# Varying a minibinder against an Ophiocordyceps NUDIX hydrolase domain-like protein

The target is a NUDIX hydrolase domain-like protein from Ophiocordyceps.

Target sequence: MDINTFREEWARVHCEYNERVETLSRRKNELITSISQLSHQLSELNRLASTSERQRSAILFRRPVSHRGRFNLGCLGEDMAVMVSRTQDLTRSKEAAEAELRDVEAQLTAARVRFARELSRLRQ

Starting binder: SEIQRLLKKIFDLIQQEKEAAEREARLRARGLSEAAVKRYIKRLQREFAEAIRQVPEVLAALS

This is the structural model for those sequences.
């Protein structure tokens, strides 16, 4: 292969590779950001669950002063159920995002493998 | 030739990355640590990027 044909083929193969990598890298960055956000939300829920436990204990040993004297201990149970449900949802979302991230990384490796096959043609 | 050696290096780096990624997947399936393999893959990717950067420079030197 003459040098000018090689330069043209290199530019084409490299451009196709870069376009694929750009698409996959954007999705990868979105997933990394999403996973980071989910991780922070899970940490915050864990903190709130600990705080809610302490607040629940304080409420049980301290009688609230209200206009109607109402304090519903069932509300504390509902808060716990909501936090457990939210934690489960966020955990499932994080696990799904992590699985997709692994798939995107596999696709990036596949893109490099395809690029190598094209380069093997240019070596001959 | 220098360009042929560079292309071979790029091809070899890609094959090593593919093999390492397969090993990483096997470790994950077993619940074993992947940290060392992940670091190795990152090193291969850096070397790949450097080799890719060199191709236009080598081609320009041949003109």
């Amino acid at each position: 292969m003459d040098i000018n044909t090689f330069r043209e083929e290199w530019a084409r193969v490299h451009c196709e590779y870069n376009e694929r990598v750009e698409t996959l890298s954007r999705r990868k960055n979105e997933l990394i950001t999403s996973i980071s956000q989910l991780s922070h939300q899970l940490s915050e829920l864990n903190r709130l669950a600990s705080t809610s436990e302490r607040q629940r204990s304080a409420i049980l040993f301290r009688r609230p002063v209200s206009h109607r004297g109402r304090f519903n201990l069932g509300c504390l149970g509902e808060d716990m159920a909501v936090m457990v449900s939210r934690t489960q949802d966020l955990t499932r979302s994080k696990e799904a995002a992590e699985a997709e991230l692994r798939d995107v990384e596999a696709q990036l490796t596949a893109a490099r493998v395809r690029f190598a096959r094209e380069l093997s043609r240019l070596r001959q | 030739s220098e360009i042929q050696r560079l292309l071979k290096k790029i091809f070899d780096l890609i094959q090593q990355e593919k093999e390492a990624a397969e090993r990483e997947a096997r470790l994950r399936a077993r619940g074993l640590s992947e940290a060392a393999v992940k670091r190795y893959i990152k090193r291969l990717q850096r070397e790949f990027a450097e080799a890719i950067r060199q191709v236009p420079e080598v081609l320009a030197a041949l003109s």

All structures and binding outcomes here are computed predictions, not measurements.

## Step 1: Lys38

Problem: The binder's Lys38 has no consistent contact with the target. What does arginine in its place do?

Solution: Predicted binding is improved, and this variant becomes the incumbent, the design that later changes build on. Arg38 finds no regular partner here either, so the contacts leave the gain unexplained.

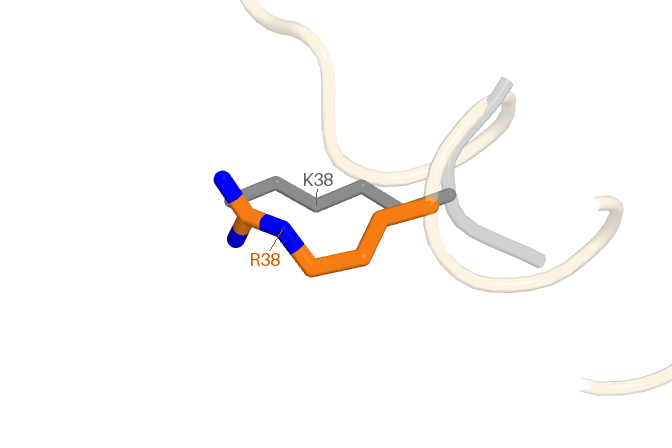
Arginine (orange) in place of Lys38 (gray), with no target residue (otherwise blue) near enough to draw. In every panel, a dashed line is a polar contact in that particular model; the text goes by what most predictions agree on, which may be fewer bonds.

## Step 2: Pro56

Problem: The binder's Pro56 only grazes the target's Trp10. How does asparagine in its place fare?

Solution: It outperforms the incumbent in silico and is kept. Asn56 hydrogen-bonds to Trp10, and binder Leu62 now meets target Ile3. The new bond probably helps, as may removing a proline from the second helix.

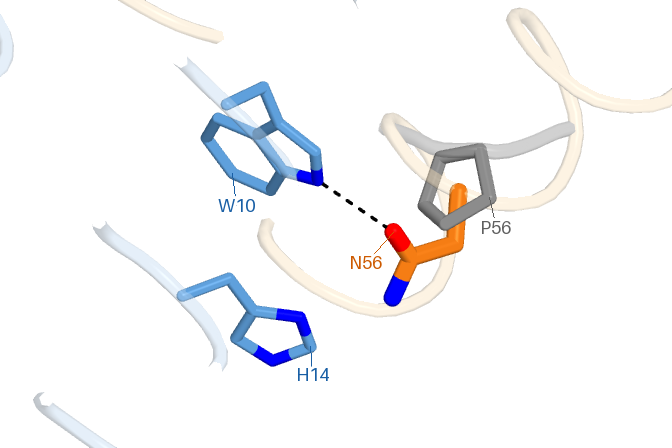
Asparagine in place of Pro56, beside target Trp10 and His14.

## Step 3: Phe11

Problem: Phe11, in the binder's first helix, lies against target Ala116, Leu119, Ser120 and Arg123. What if tyrosine takes its place?

Solution: Predicted binding is reduced, so Phe11 stays. Tyrosine retains only the Ala116 contact, suggesting that its added hydroxyl fits this patch poorly.

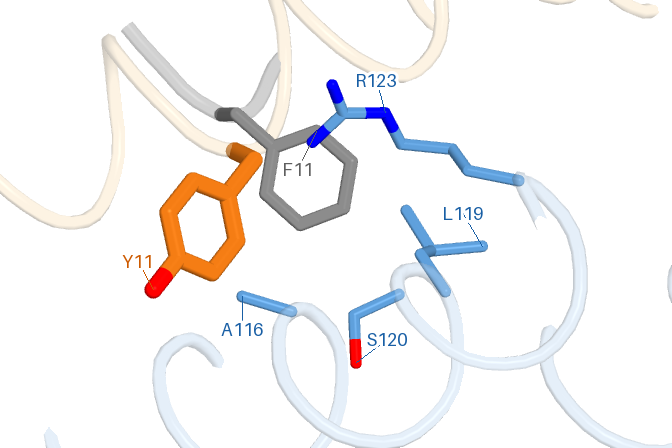
Tyrosine in place of Phe11, with target Ala116, Leu119, Ser120 and Arg123.

## Step 4: Arg28

Problem: The binder's Arg28 rests against target Arg102, another positive residue. What comes of glutamate in its place?

Solution: The variant underperforms in silico and is dropped. Glu28 hardly reaches Arg102. Binder Phe11 loses target Leu119, Ser120 and Arg123, although binder Ile10 picks up Leu119. The lost packing may outweigh any relief from repulsion.

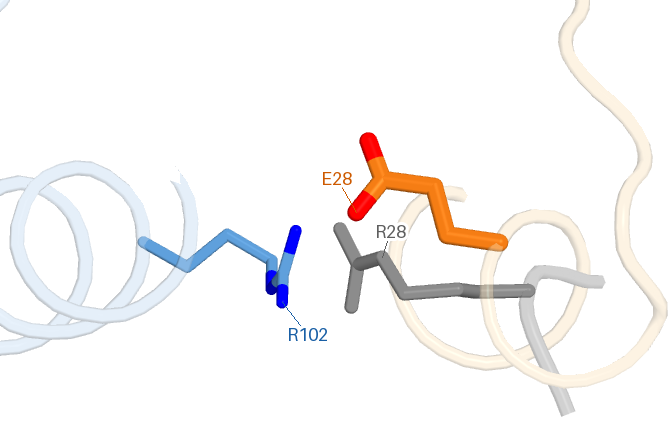
Glutamate in place of Arg28, near target Arg102.

## Step 5: Ile14

Problem: Ile14, in the binder's first helix, touches target Arg112, Val113 and Ala116. How does alanine in its place compare?

Solution: Predicted binding is greatly improved, and the change is carried forward. Ala14 touches only Val113, but binder Ile10 gains target Phe115, Ala116 and Leu119, while binder Phe11 gives up Leu119 and Arg123. A smaller side chain plausibly lets the helix settle with Ile10 against this hydrophobic patch.

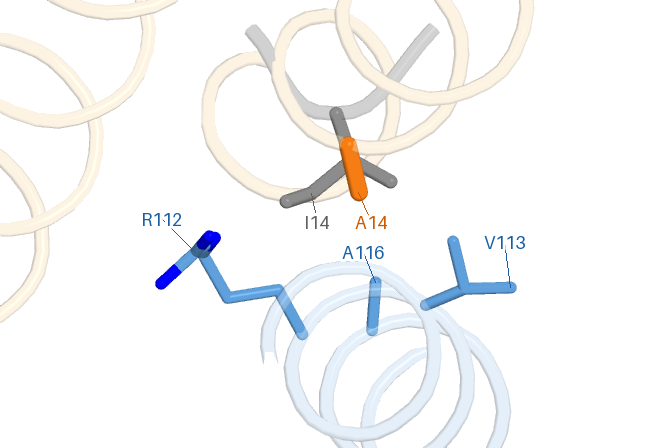
Alanine in place of Ile14, facing target Arg112, Val113 and Ala116.

## Step 6: Phe48

Problem: Phe48, in the binder's second helix, sits among target Tyr17, Arg112 and Phe115. What happens with proline in its place?

Solution: Predicted binding is sharply reduced, and Phe48 remains. The complex cannot be modelled reliably. Proline removes the aromatic ring and probably disrupts the helix, and either effect could be responsible.

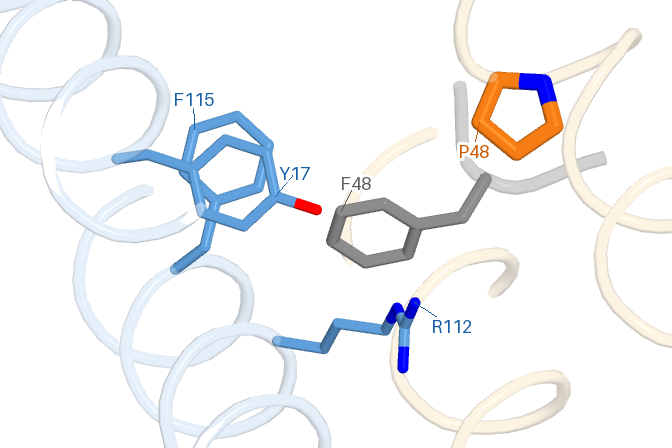
Proline in place of Phe48, with target Tyr17, Arg112 and Phe115.

## Step 7: Gln45

Problem: The binder's Gln45 leans on target Arg112. What is the effect of arginine in its place?

Solution: Predicted binding is essentially unchanged, so the incumbent stands. Arg45 still touches Arg112 and forms a salt bridge with target Glu105, but binder Arg38 loses its own bridge to that residue, and binder Ile10 loses target Ala116. With the new charge also near target Lys28 and Arg112, gains and costs may cancel.

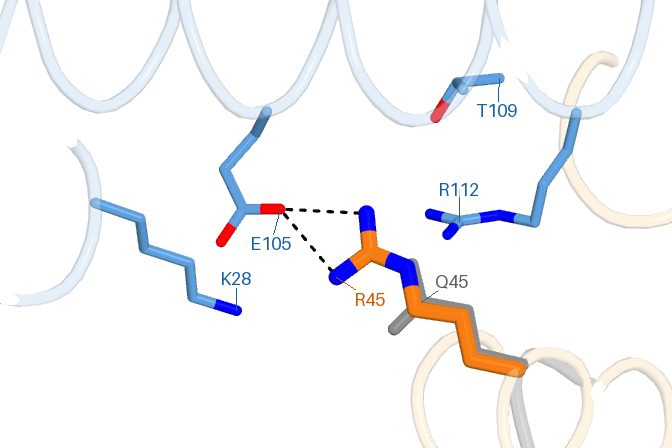
Arginine in place of Gln45, among target Lys28, Glu105, Thr109 and Arg112.

## Step 8: Lys18

Problem: The binder's Lys18 touches target Val113 and lies near the like-charged Arg117. Does glutamate in its place matter?

Solution: The two designs are about level in silico, and lysine stays. Glu18 keeps the Val113 contact and removes the pairing of positive charges, which apparently costs little.

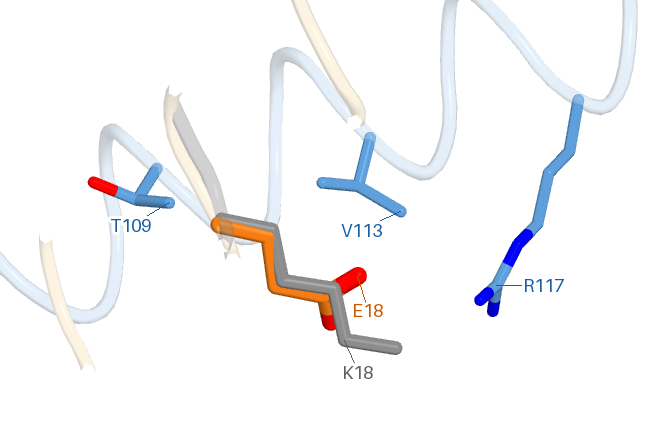
Glutamate in place of Lys18, near target Thr109, Val113 and Arg117.

## Step 9: Lys18

Problem: What about leucine in place of the binder's Lys18, next to target Val113 and Arg117?

Solution: Predicted binding is much the same, and the change is not adopted. Leu18 also rests on Val113, a contact that lysine's carbon chain seems to supply equally well.

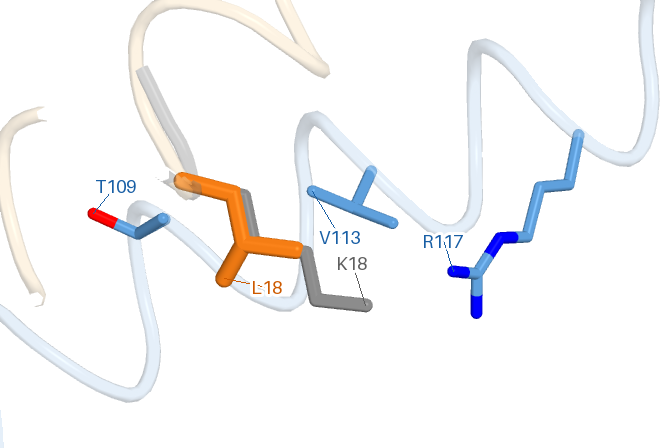
Leucine in place of Lys18, near target Thr109, Val113 and Arg117.

## Step 10: Ile3

Problem: Ile3, early in the binder's first helix, meets target Phe6. How does threonine in its place perform?

Solution: It roughly matches the incumbent in silico and is set aside. Thr3 still meets Phe6. Binder Gln4 gains hydrogen bonds to the target backbone at Leu122 and Gln124, perhaps offset by binder Ile10 losing target Leu119.

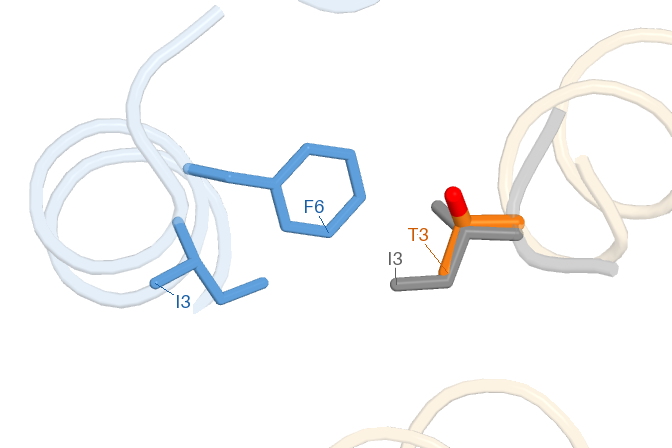
Threonine in place of binder Ile3, beside the target's Ile3 and Phe6.

## Step 11: Lys18

Problem: The binder's Lys18 lies on target Val113, close to Arg117. What does arginine in its place bring?

Solution: With predicted binding about unchanged, Lys18 remains. Arg18 preserves both the packing and the nearness of like charges, as might be expected of another long, positive side chain.

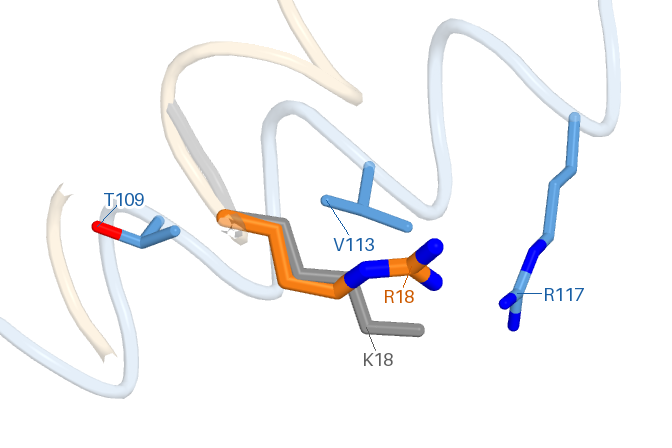
Arginine in place of Lys18, near target Thr109, Val113 and Arg117.

## Step 12: Leu59

Problem: The binder's Leu59 contacts target Phe6 and Trp10, and its backbone hydrogen-bonds to target Arg7. What if valine takes its place?

Solution: Predicted binding holds about steady, and leucine is retained. The shorter Val59 trades those interactions for packing against Arg7, while binder Lys42 comes near target Lys28. The contacts do not explain why this is tolerated.

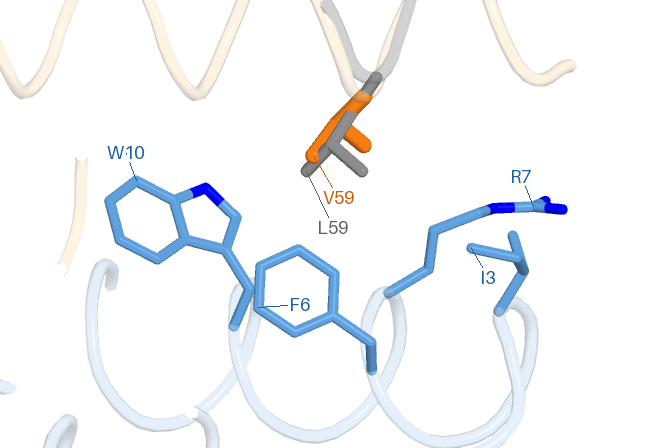
Valine in place of Leu59, with target Ile3, Phe6, Arg7 and Trp10.

## Step 13: Ile10

Problem: The binder's Ile10 nestles against target Phe115, Ala116 and Leu119. How does leucine in its place do?

Solution: It performs comparably in silico, and Ile10 stays. Leu10 touches target Trp10 instead, so one hydrophobic contact may substitute for another.

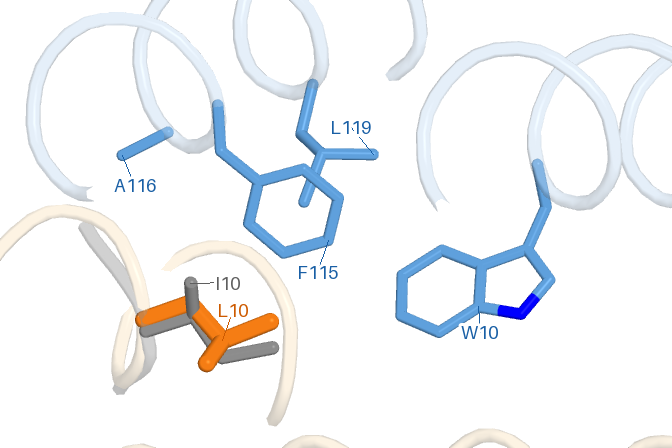
Leucine in place of Ile10, among target Trp10, Phe115, Ala116 and Leu119.

## Step 14: Gln45

Problem: What follows from tyrosine in place of the binder's Gln45, which lies against target Arg112?

Solution: The variant underperforms by a wide margin in silico and is discarded. Tyr45 merely brushes target Ser25 and Arg112. Binder Glu24 and Arg28 gain salt bridges to target Lys28 and Glu105, but binder Leu7, Ile10 and Ala14 lose target Leu119, Ala116 and Val113, respectively. The rigid ring seems to displace the binder where flexible glutamine or arginine fits.

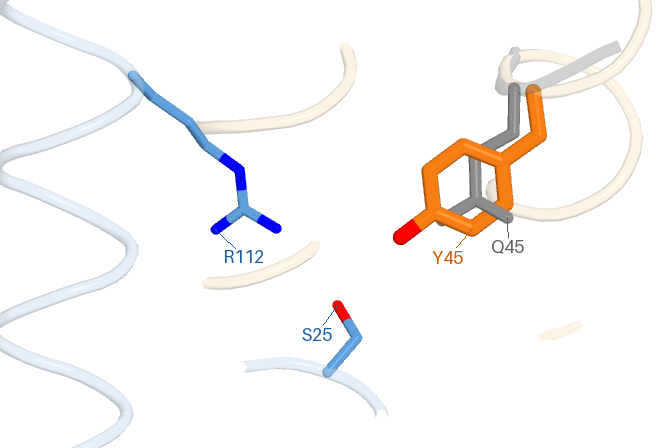
Tyrosine in place of Gln45, with the old binder overlaid on the new pose, near target Ser25 and Arg112.

## Step 15: Asn56

Problem: The binder's Asn56 hydrogen-bonds to target Trp10. How does histidine in its place compare?

Solution: Predicted binding is effectively unchanged, so asparagine stays. His56 lies against target Trp10 and His14, while binder Ile52 loses target Tyr17. Ring packing may compensate for the missing hydrogen bond.

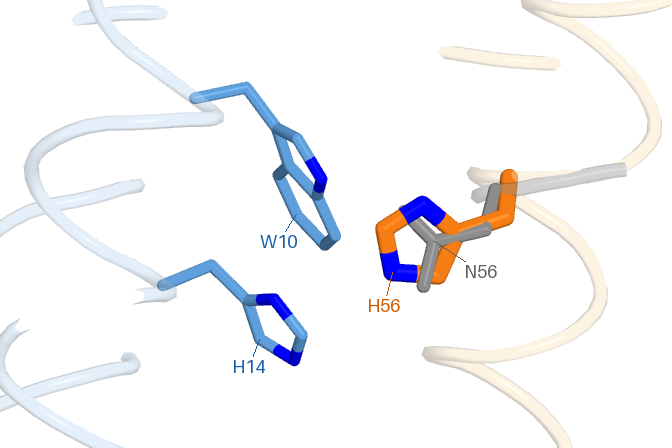
Histidine in place of Asn56, beside target Trp10 and His14.

## Step 16: Ile3

Problem: The binder's Ile3 touches target Phe6. Does leucine in its place make a difference?

Solution: The result is a near tie in silico, leaving the incumbent as it is. Leu3 also reaches Phe6, which appears undemanding about this partner's shape.

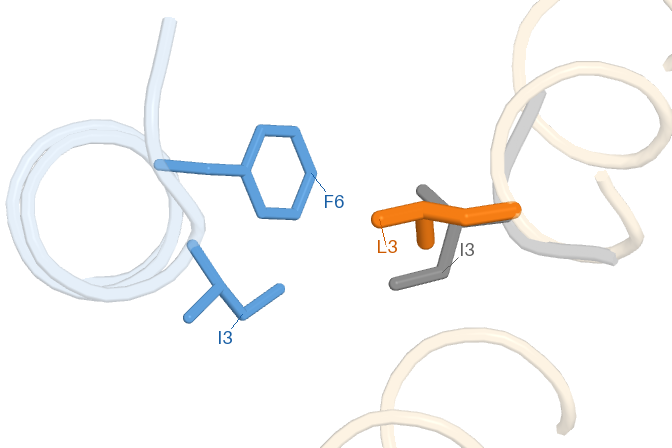
Leucine in place of binder Ile3, beside the target's Ile3 and Phe6.

## Step 17: Leu7

Problem: The binder's Leu7 sits among target Phe6, Leu119 and Arg123. What happens with isoleucine in its place?

Solution: Predicted binding is similar, and Leu7 is kept. Ile7 has the same partners, probably because its size and hydrophobicity match leucine's. Binder Asn56 adds packing against target Trp10 without evident benefit.

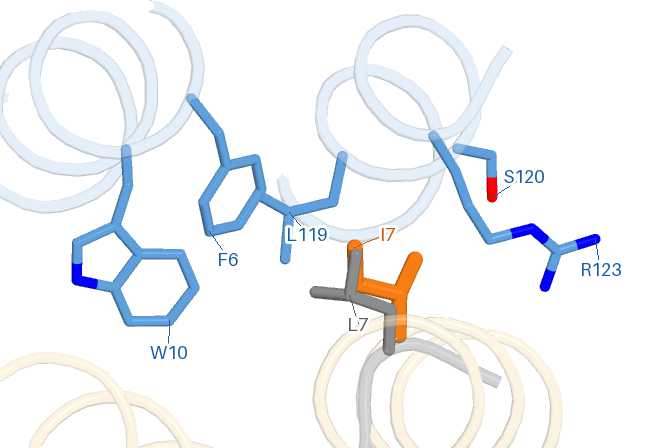
Isoleucine in place of Leu7, with target residues including Phe6, Leu119 and Arg123.

## Step 18: Ala14

Problem: The binder's Ala14 touches target Val113. How does serine in its place fare?

Solution: It runs about even in silico, and alanine remains. Ser14 keeps the contact, binder Leu59 and Ser63 gain interactions with target Arg7, and binder Lys18 is no longer near target Arg117. Small size seems to matter more than polarity at position 14.

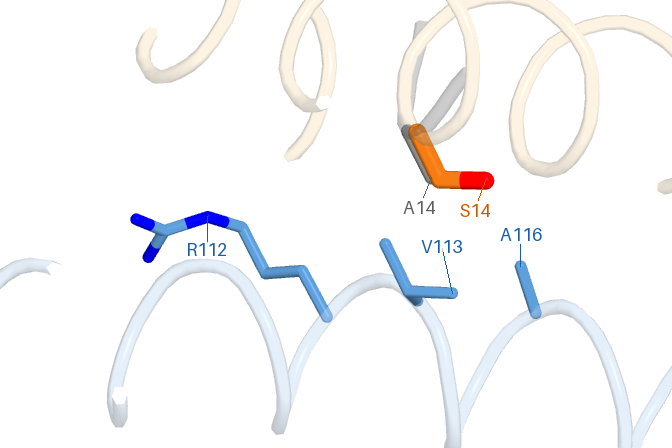
Serine in place of Ala14, facing target Arg112, Val113 and Ala116.

## Step 19: Phe11

Problem: The binder's Phe11 now rests on target Ala116 and Ser120. What does methionine in its place do?

Solution: Predicted binding is about unchanged, and Phe11 stays. Met11 keeps both contacts and reaches target Arg123, to which binder Gln4 gains a hydrogen bond. Binder Ile10 and Ala14 lose target Ala116 and Val113, respectively, which may balance the gains.

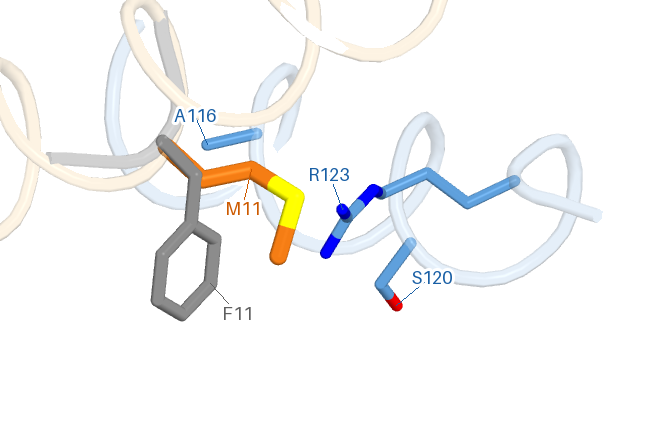
Methionine in place of Phe11, with target Ala116, Ser120 and Arg123.

## The best design

The best variant has arginine in place of Lys38, asparagine in place of Pro56 and alanine in place of Ile14. It far outperforms the start in silico, and its interface is predicted with confidence.

Final binder: SEIQRLLKKIFDLAQQEKEAAEREARLRARGLSEAAVRRYIKRLQREFAEAIRQVNEVLAALS

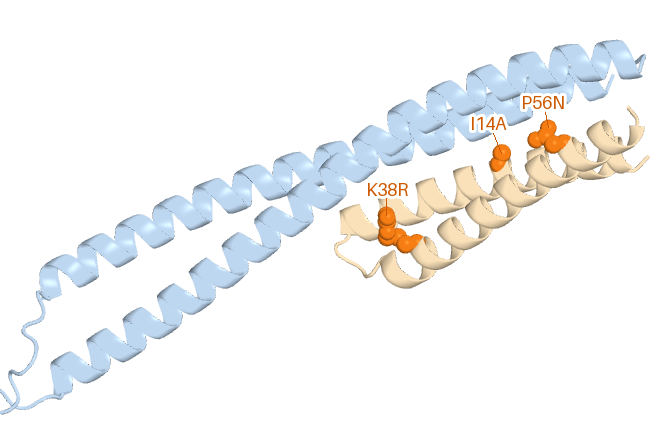
The final complex, with the target pale blue, the binder pale orange and the changed side chains as orange spheres.

## What does this target want from a binder?

The predictions favor two helices presenting a largely hydrophobic face. On the first, aliphatic residues at 7 and 10 and phenylalanine or methionine at 11 cover the target from Phe6 across to Ala116 and Leu119. A small residue belongs at 14, where alanine gives the largest gain and serine does about as well.

On the second helix, Phe48 and Ile52 meet target Tyr17 and Phe115, and asparagine or histidine at 56 engages target Trp10. At the polar end, the models prefer arginine at binder positions 28 and 38, near target Arg102 and Glu105, and a flexible side chain at 45. Binder Glu17 pairs with target Arg112, though neither it nor Ile52 is varied. Binder positions 3, 18 and 59 accept the alternatives tried.

The predictions argue against isoleucine at 14, tyrosine at 11, glutamate at 28 and proline at 56, and strongly against tyrosine at 45 or proline at 48.